The binder covers a largely helical surface of a STAS domain-containing protein, where nonpolar side chains lie among polar and charged ones and neighbouring loops add to the site. The binder itself is a helical minibinder of 85 residues. Nothing here has been measured: the structures and the effects on binding are all computed predictions.

Target sequence: MQELERSDIEAGTGGIRLLEEPEASVVDMWGEIDVALRSEASAALANALERDVPVVIDTSKVTFMDSTGIAFLVQFYTIGSEEGLSVTLRNPPTVVTDVLEMLGVIDIFGTERHEVTTS

Starting binder sequence: SPFAGLTRAERIAAIRELRREFEEVLRKIREAAKKEKNPAKAKEARDFADYMEDMFEDAERRRSLESMDLLVNVLRNLYRNFLLN

Backbone model:
Amino acid sequence: MQELERSDIEAGTGGIRLLEEPEASVVDMWGEIDVALRSEASAALANALERDVPVVIDTSKVTFMDSTGIAFLVQFYTIGSEEGLSVTLRNPPTVVTDVLEMLGVIDIFGTERHEVTTS
Amino acid sequence: SPFAGLTRAERIAAIRELRREFEEVLRKIREAAKKEKNPAKAKEARDFADYMEDMFEDAERRRSLESMDLLVNVLRNLYRNFLLN
């Protein structure tokens, strides 16, 4: 009998995609983020680099992120900043901010809250 | 940037030192993965180490001292927290 594999969980548990907004490239992440999403992370980064707008990483729907998932965030920052693009986190949950703080890198990610100006 | 204003020789020396430091921490993480009793977590640690190594080599090829320095710091902090947890 084949044991339940991580692939069964990964098929329905997480994702990374790029959403194009007029003034930002949004890397939308949700669910469980681990090495299985490497290709999606690479594609999102490559597509973001085709645009000359800030990169916003939205982790608000992330429920789990392992060390490789954190490495995706660091990669987005390093490549984006080398290309002259700002890279910020949008609405990161505590599961993400706690790890970034432990790694000493929370400050390299500016945080951004998308809001409608009402004034 | 702490690397702004370096001469060419100073930049070359900084690159070599960052690579040495990165390789040392990477070795420690890989040794910790060998001691890990859970095979899936051991594989995760090895995959992470491989991914970080690829990122570092790419940053080194671009001669980005800032990215290399960041990657060394990230790797070191992850190693510390693996040992302490």
């Amino acid at each position: 009998m084949q044991e339940l594999e991580r692939s069964d969980i990964e098929a329905g548990t997480g994702g990374i995609r790029l959403l194009e907004e007029p003034e930002a490239s949004v890397v939308d992440m949700w669910g469980e983020i681990d090495v299985a999403l490497r290709s999606e992370a690479s594609a999102a980064l490559a597509n973001a680099l085709e645009r000359d707008v800030p990169v916003v990483i939205d982790t608000s729907k992330v429920t789990f992120m392992d060390s490789t998932g954190i490495a995706f965030l660091v990669q987005f920052y390093t490549i984006g900043s080398e290309e002259g693009l700002s890279v910020t986190l949008r609405n990161p949950p505590t599961v993400v901010t706690d790890v970034l703080e432990m790694l000493g890198v929370i400050d390299i990610f500016g945080t951004e809250r998308h809001e409608v100006t009402t004034s | 940037s702490p690397f702004a204003g370096l001469t060419r020789a100073e930049r070359i020396a900084a690159i070599r030192e960052l690579r040495r430091e990165f390789e040392e921490v990477l070795r420690k993480i890989r040794e910790a993965a060998k001691k890990e009793k859970n095979p899936a977590k051991a594989k995760e640690a090895r995959d992470f180490a491989d991914y970080m190594e690829d990122m570092f080599e790419d940053a080194e090829r671009r001669r980005s001292l800032e990215s290399m320095d960041l990657l060394v710091n990230v790797l070191r902090n992850l190693y510390r927290n693996f040992l302490l947890n």

Each mutant is compared with the parent, the best design up to that point. All replacements are in the binder.

## Mutant 1: R62F

Binder Arg62, on helix 2, forms a salt bridge with target Glu82. Is the R62F mutant predicted to bind more strongly?

No, it appears to bind more weakly, and the parent stays. The ring rests against Glu82 but cannot pair with its charge, and binder Ser64 loses its hydrogen bond to that glutamate. These polar losses probably explain the decline.

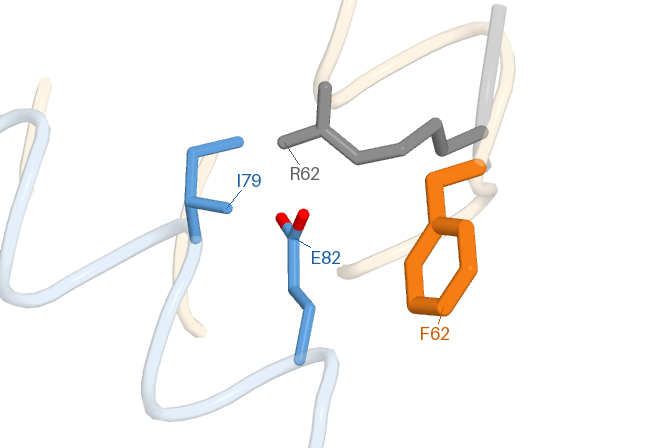
R62F beside target Ile79 and Glu82, with the old side chain gray, the new one orange and target residues blue. The close-ups each come from a single predicted structure, whose polar contacts are dashed; some don't hold up in repeat predictions, and the text doesn't count them.

## Mutant 2: L78A

Binder Leu78, on helix 3, lies against target Leu103. Is there any binding benefit from L78A?

Yes, a predicted benefit, and this mutant becomes the parent. Alanine only grazes Leu103, but binder Phe82 now reaches target Ser67, Val99 and Met102, while binder Asn81 stops packing against Met102. Removing leucine may let this end of the helix settle differently.

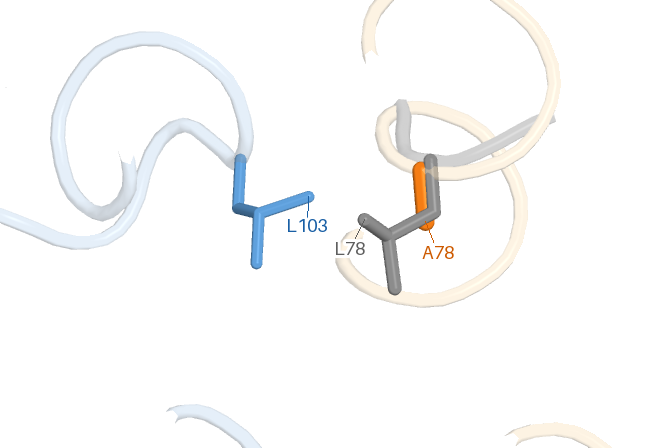
L78A next to target Leu103.

## Mutant 3: S64A and S67T

Binder Ser64, in a loop, and Ser67, on helix 3, both hydrogen-bond to target Glu82; the latter also touches target Thr78. How do S64A and S67T together rate for binding?

Neutral, by prediction, so neither is kept. Ala64 loses its hydrogen bond, and binder Phe82 leaves target Val99 and Met102. Thr67 preserves both of its serine's contacts, which may be enough.

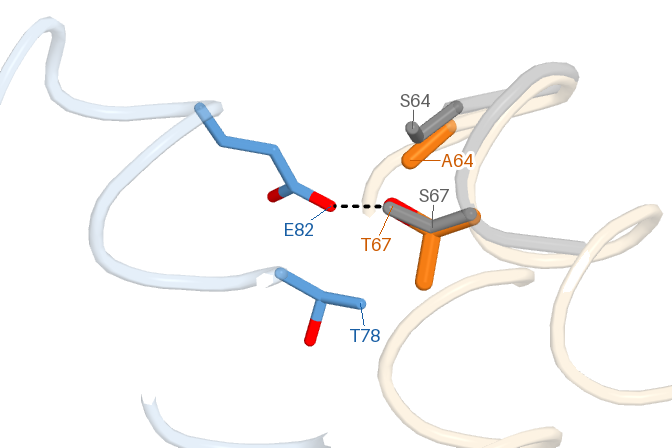
S64A and S67T near target Thr78 and Glu82.

## Mutant 4: N77W

Binder Asn77, on helix 3, touches target Leu103 and hydrogen-bonds to its backbone. Is N77W predicted to strengthen binding?

No, binding appears far weaker, and the replacement is dropped. Tryptophan reaches target Ser67, Ile70, Val99 and Leu103, but the backbone bond disappears, and binder Glu44 loses contacts with target Asp66 and Ser67. The bulky ring probably disturbs the fit well beyond its own position.

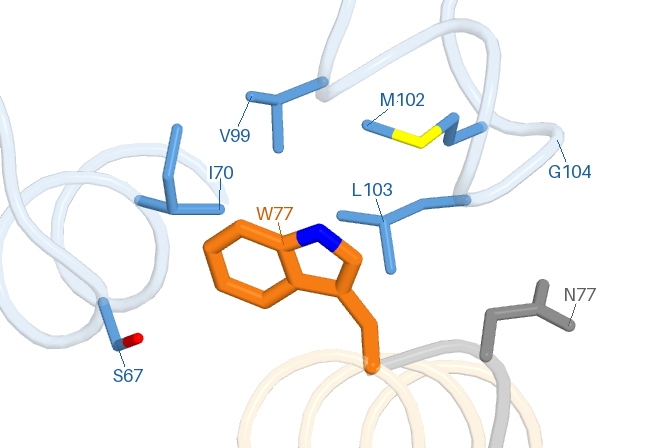
N77W among target Ser67, Ile70, Val99 and Leu103.

## Mutant 5: M55H

Binder Met55, on helix 2, rests against target Val74 and Gln75. Does M55H bring any binding benefit?

None: it is a predicted liability and is discarded. Histidine keeps both contacts and adds a hydrogen bond to target Thr78. The contacts alone do not explain the decline, though burying a more polar side chain may be costly.

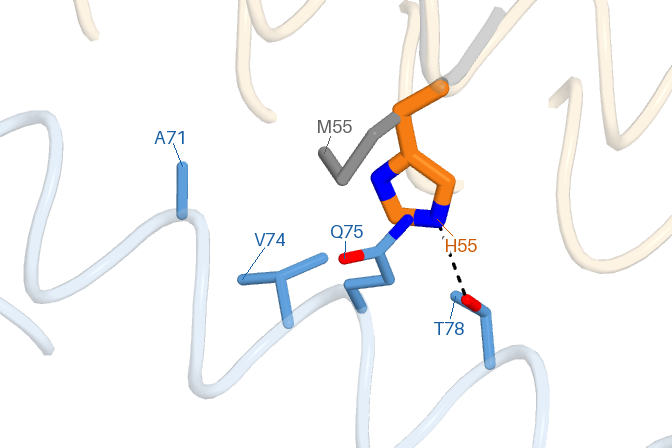
M55H beside target Val74, Gln75 and Thr78.

## Mutant 6: Y51E

Binder Tyr51, on helix 2, touches target Arg38, Ala71, Phe72 and Gln75, hydrogen-bonding to the last. How does Y51E rate for binding?

Harmful, according to the prediction, so the parent stands. Glutamate forms a salt bridge with Arg38 but gives up the other partners. A charge pair apparently cannot make up for the ring's broad packing.

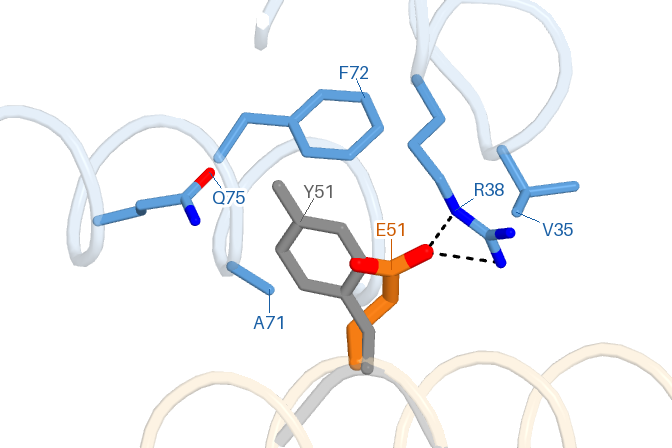
Y51E facing target Arg38, Ala71, Phe72 and Gln75.

## Mutant 7: F48S and R62M

On helix 2, binder Phe48 touches target Ser67 and Ala71, and binder Arg62 pairs with target Glu82. Is the mutant with F48S and R62M predicted to bind more strongly?

No, it appears to bind much more weakly and is set aside. The binder shifts, with Ser48 hydrogen-bonding to target Thr68 and Met62 touching target Ile79 and Glu82. Losing both nonpolar bulk and a salt bridge may unseat it, but their shares cannot be separated.

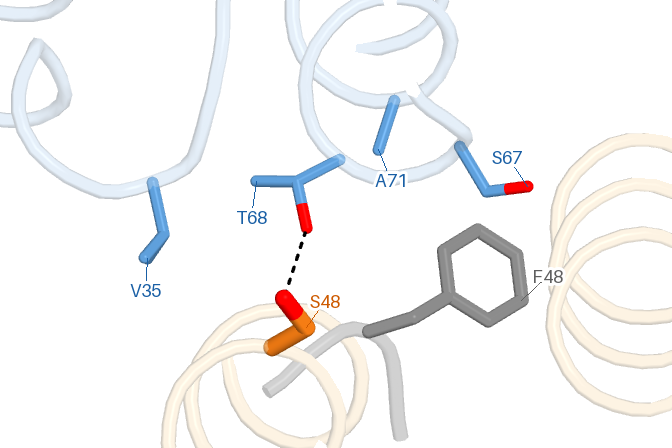
F48S near target Ser67, Thr68 and Ala71.

## Mutant 8: F48H and R62N

The parent still holds Phe48 against target Ser67 and Ala71, and Arg62 against target Glu82. Is there any binding benefit from F48H with R62N?

None. The pair is a severe predicted liability and is dropped. The binder cannot be placed reliably on the target, so its new contacts are unknown. Giving up nonpolar packing and a charge pair together is again a plausible cause.

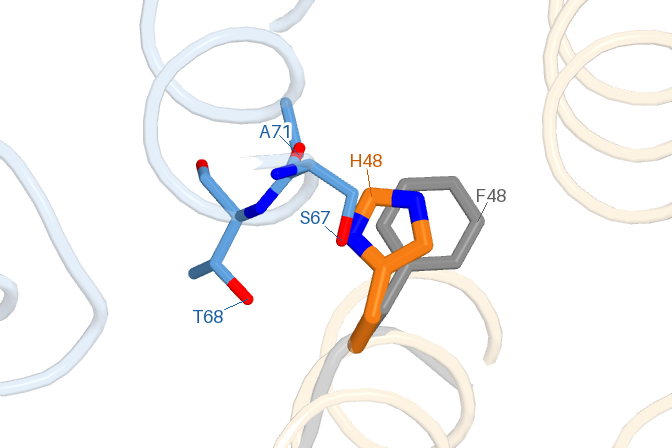
F48H, with the mutant laid onto the parent's pose, near target Ser67, Thr68 and Ala71.

## Mutant 9: I15K

Binder Ile15, on helix 1, has no consistent contact with the target. How does I15K rate for binding?

Most likely neutral, as modelled, and it is not retained. Lysine finds no lasting partner on the target either, probably because this position lies away from the interface.

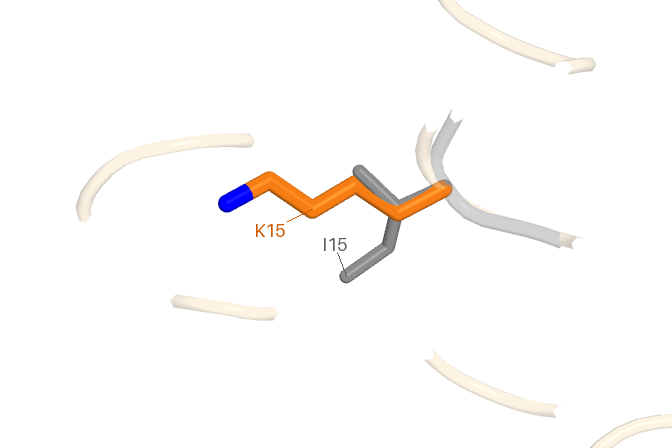
I15K, with no target residue near enough to draw.

## Mutant 10: M55T

Binder Met55 lies against target Val74 and Gln75. Is the M55T mutant predicted to bind more tightly?

No, it appears weaker, so methionine stays. Threonine hydrogen-bonds to Gln75 but no longer reaches Val74, and binder Asp58 comes near the like charge of target Glu82. As with histidine, a polar side chain seems a poor exchange for a nonpolar one.

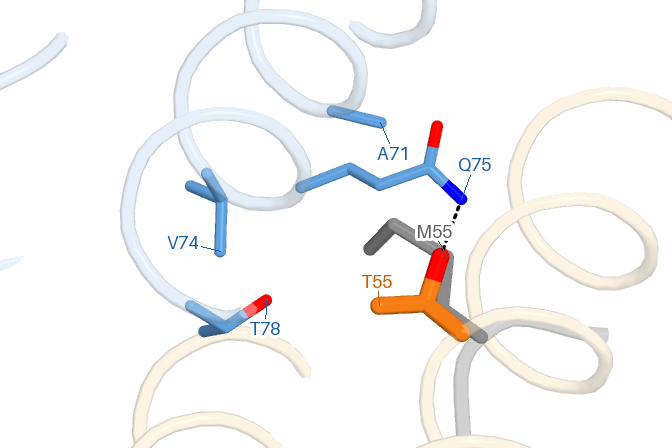
M55T beside target Val74 and Gln75.

## Mutant 11: N81F

Binder Asn81, on helix 3, hydrogen-bonds to the backbone of target Met102. Does binding benefit from N81F?

No benefit and no harm are predicted, and the parent remains. Phe81 settles against Met102, while binder Phe82 loses target Ser67, Val99 and Met102. The gain and losses may roughly cancel.

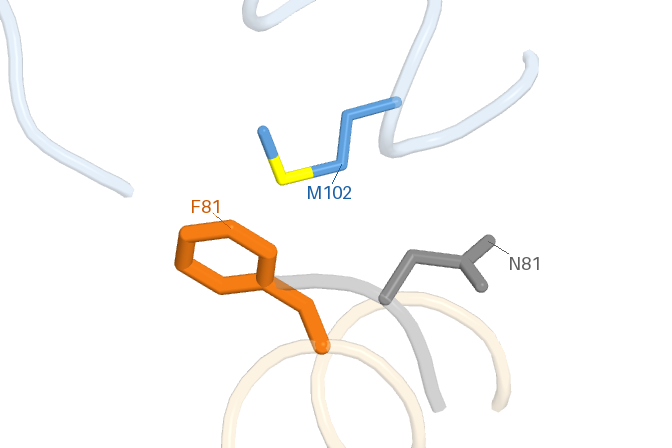
N81F next to target Met102.

## Mutant 12: S67N

Binder Ser67 touches target Thr78 and hydrogen-bonds to target Glu82. How does S67N rate as a change to binding?

It is predicted to be neutral and is not kept. Asparagine adds hydrogen bonds to target Ser81 and the Thr78 backbone, while binder Arg62 switches its salt bridge from target Glu82 to Glu83. The extra bonds may do little more than replace bonds to water.

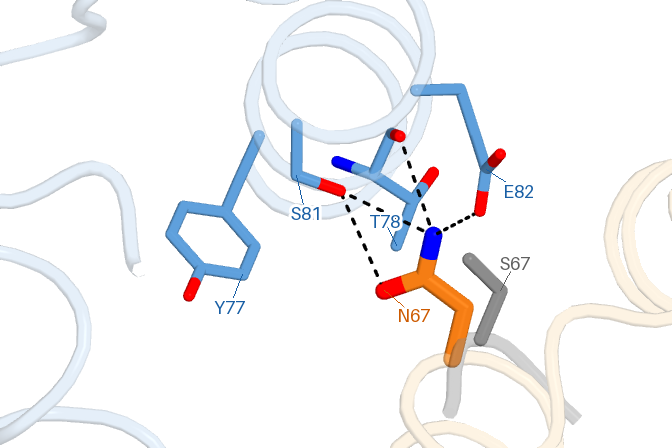
S67N among target Thr78, Ser81 and Glu82.

## Mutant 13: L70I and F82D

On helix 3, binder Leu70 touches target Tyr77 and Ile108, and binder Phe82 touches target Asp66, Ser67, Val99 and Met102. Are L70I and F82D together predicted to strengthen binding?

No, binding appears comparable, and neither is carried forward. Ile70 meets target Tyr77 and Thr78, while Asp82 has no regular partner. Binder Leu83 gains contact with target Leu103, perhaps compensating for the missing ring.

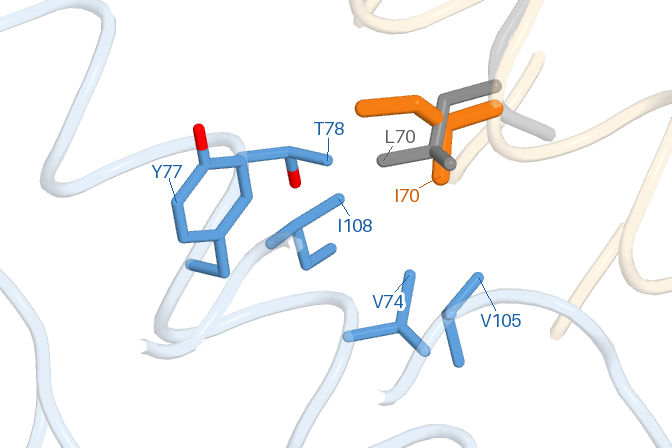
L70I near target Tyr77, Thr78 and Ile108.

## Mutant 14: V74A

Binder Val74, on helix 3, only brushes target Val74, Leu103 and Val105. Is there any binding benefit from V74A?

None; it is a predicted liability, so valine stays. Alanine still lightly touches Leu103 and Val105. The contacts change too little to explain much, but the smaller side chain may leave a gap over this nonpolar patch.

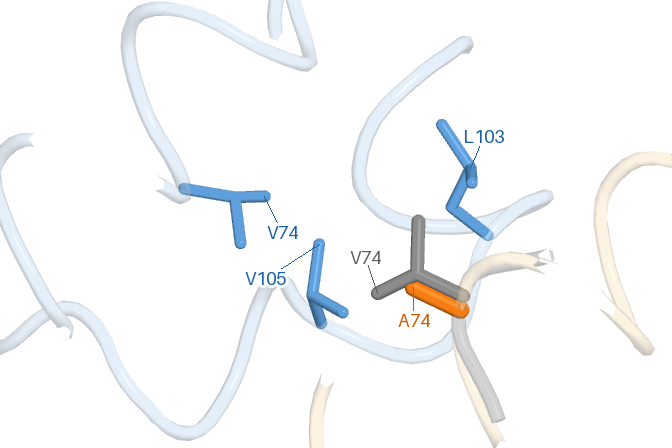
V74A opposite target Val74, Leu103 and Val105.

## Mutant 15: F48L and Y51F

Binder Phe48 touches target Ser67 and Ala71, while binder Tyr51 meets target Arg38, Ala71 and Phe72 and hydrogen-bonds to target Gln75. How do F48L and Y51F together rate for binding?

Beneficial, by prediction, and this mutant becomes the parent. Leu48 touches target Ser67 and Thr68, and Phe51 retains the ring's packing without the hydrogen bond. These nonpolar shapes may fit better, though neither replacement can be credited alone.

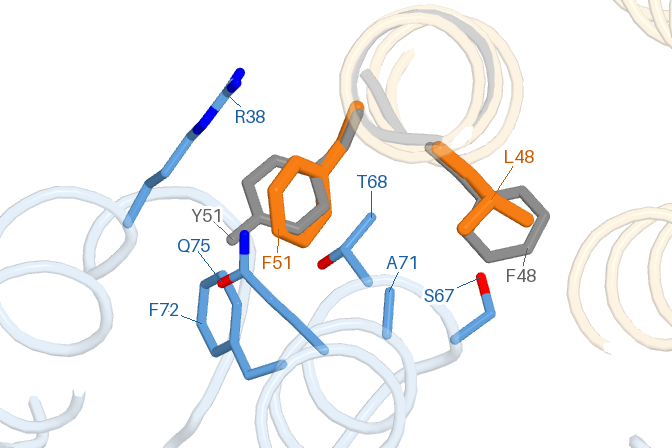
F48L and Y51F beside target Arg38, Ser67, Thr68, Ala71, Phe72 and Gln75.

## Mutant 16: A78F

Binder Ala78 makes only glancing contact with target Leu103. Is the A78F mutant predicted to bind more strongly?

Yes, it appears to, and it becomes the parent. Phe78 lies against target Ser67 and Leu103; binder Val74 also closes on Leu103, and binder Phe82 regains target Met102. Since alanine earlier beat leucine, size alone is no explanation. The ring's flat shape, or the intervening replacements, may matter.

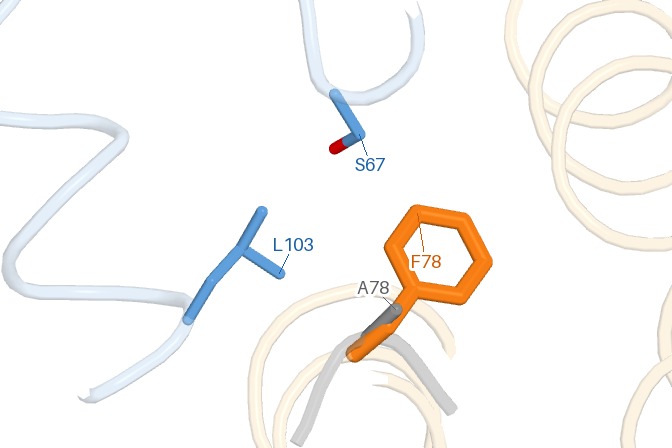
A78F beside target Ser67 and Leu103.

## Mutant 17: M55F

Binder Met55 still touches target Val74 and Gln75. Does M55F offer any binding benefit?

Neither benefit nor harm is predicted, so the parent is unchanged. Phenylalanine keeps both partners. Taken with histidine and threonine, this suggests that a sizeable nonpolar side chain matters more than its exact shape.

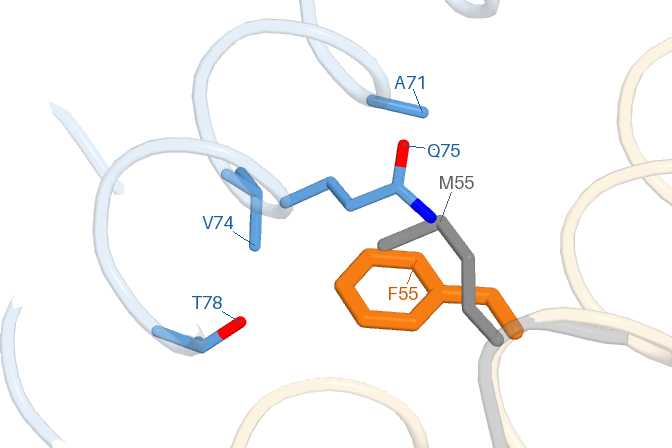
M55F against target Val74 and Gln75.

## Mutant 18: K28L and V74M

Binder Lys28, on helix 1, has no persistent target contact, while binder Val74 touches target Leu103. How do K28L and V74M together rate for binding?

Neutral in the prediction, and neither is retained. Leu28 stays off the interface, while Met74 reaches target Ile70, Ala71, Val74, Leu103 and Val105. The cost of ordering a flexible side chain may offset its wider reach.

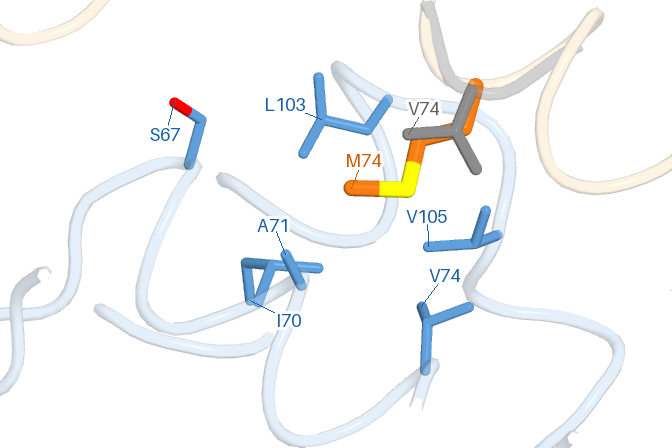
V74M among target Ile70, Ala71, Val74, Leu103 and Val105.

## Mutant 19: F51R

Binder Phe51 rests against target Arg38, Ala71 and Phe72. Is F51R predicted to strengthen binding?

No, binding appears far weaker, and phenylalanine stays. Arginine hydrogen-bonds to target Gln75 but loses the ring's packing and brings a positive charge close to Arg38. Repulsion probably compounds the loss.

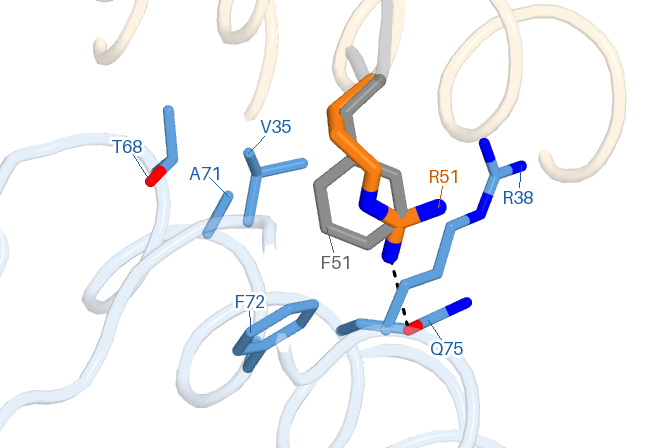
F51R near target Arg38, Ala71, Phe72 and Gln75.

## The resulting design

The best design is mutant 16, which differs from the start by F48L, Y51F and L78F and is predicted to bind far better.

Final binder sequence: SPFAGLTRAERIAAIRELRREFEEVLRKIREAAKKEKNPAKAKEARDLADFMEDMFEDAERRRSLESMDLLVNVLRNFYRNFLLN

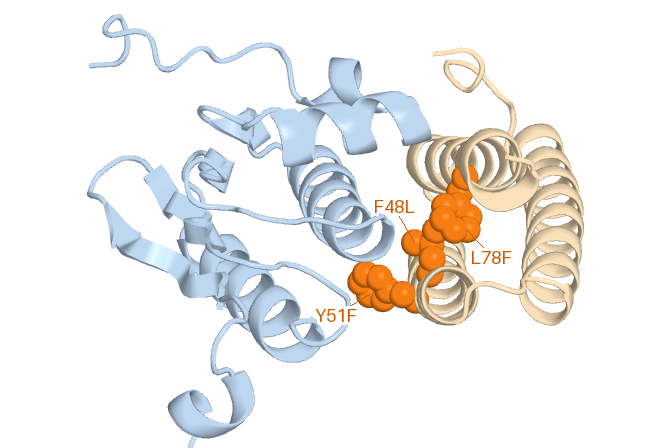
The whole final complex, with the target pale blue, the binder pale orange and the side chains changed by F48L, Y51F and L78F as orange spheres.

## What this target wants

The predictions favor a nonpolar face built from binder helices 2 and 3. Binder position 51 does best with an aromatic ring against target Arg38, Ala71 and Phe72, accompanied by leucine at 48 over target Ser67 and Thr68. Position 55 suits methionine or phenylalanine against target Val74 and Gln75. Around target Leu103, the predictions favor phenylalanine at binder position 78 and something larger than alanine at 74. Binder position 70 appears to accept leucine or isoleucine against target Tyr77.

They also favor keeping particular polar contacts: binder Arg62 paired with target Glu82, a hydrogen-bonding side chain at binder position 67, and binder Asn77 bonded to the backbone of target Leu103. Binder positions 64, 81 and 82, and those tried on helix 1, seem more forgiving.

The predictions argue against either charge at binder position 51, polar residues at 55, tryptophan at 77 and the loss of Arg62, especially together with a polar residue at 48. An added hydrogen bond or salt bridge is not expected to help here when it costs nonpolar packing.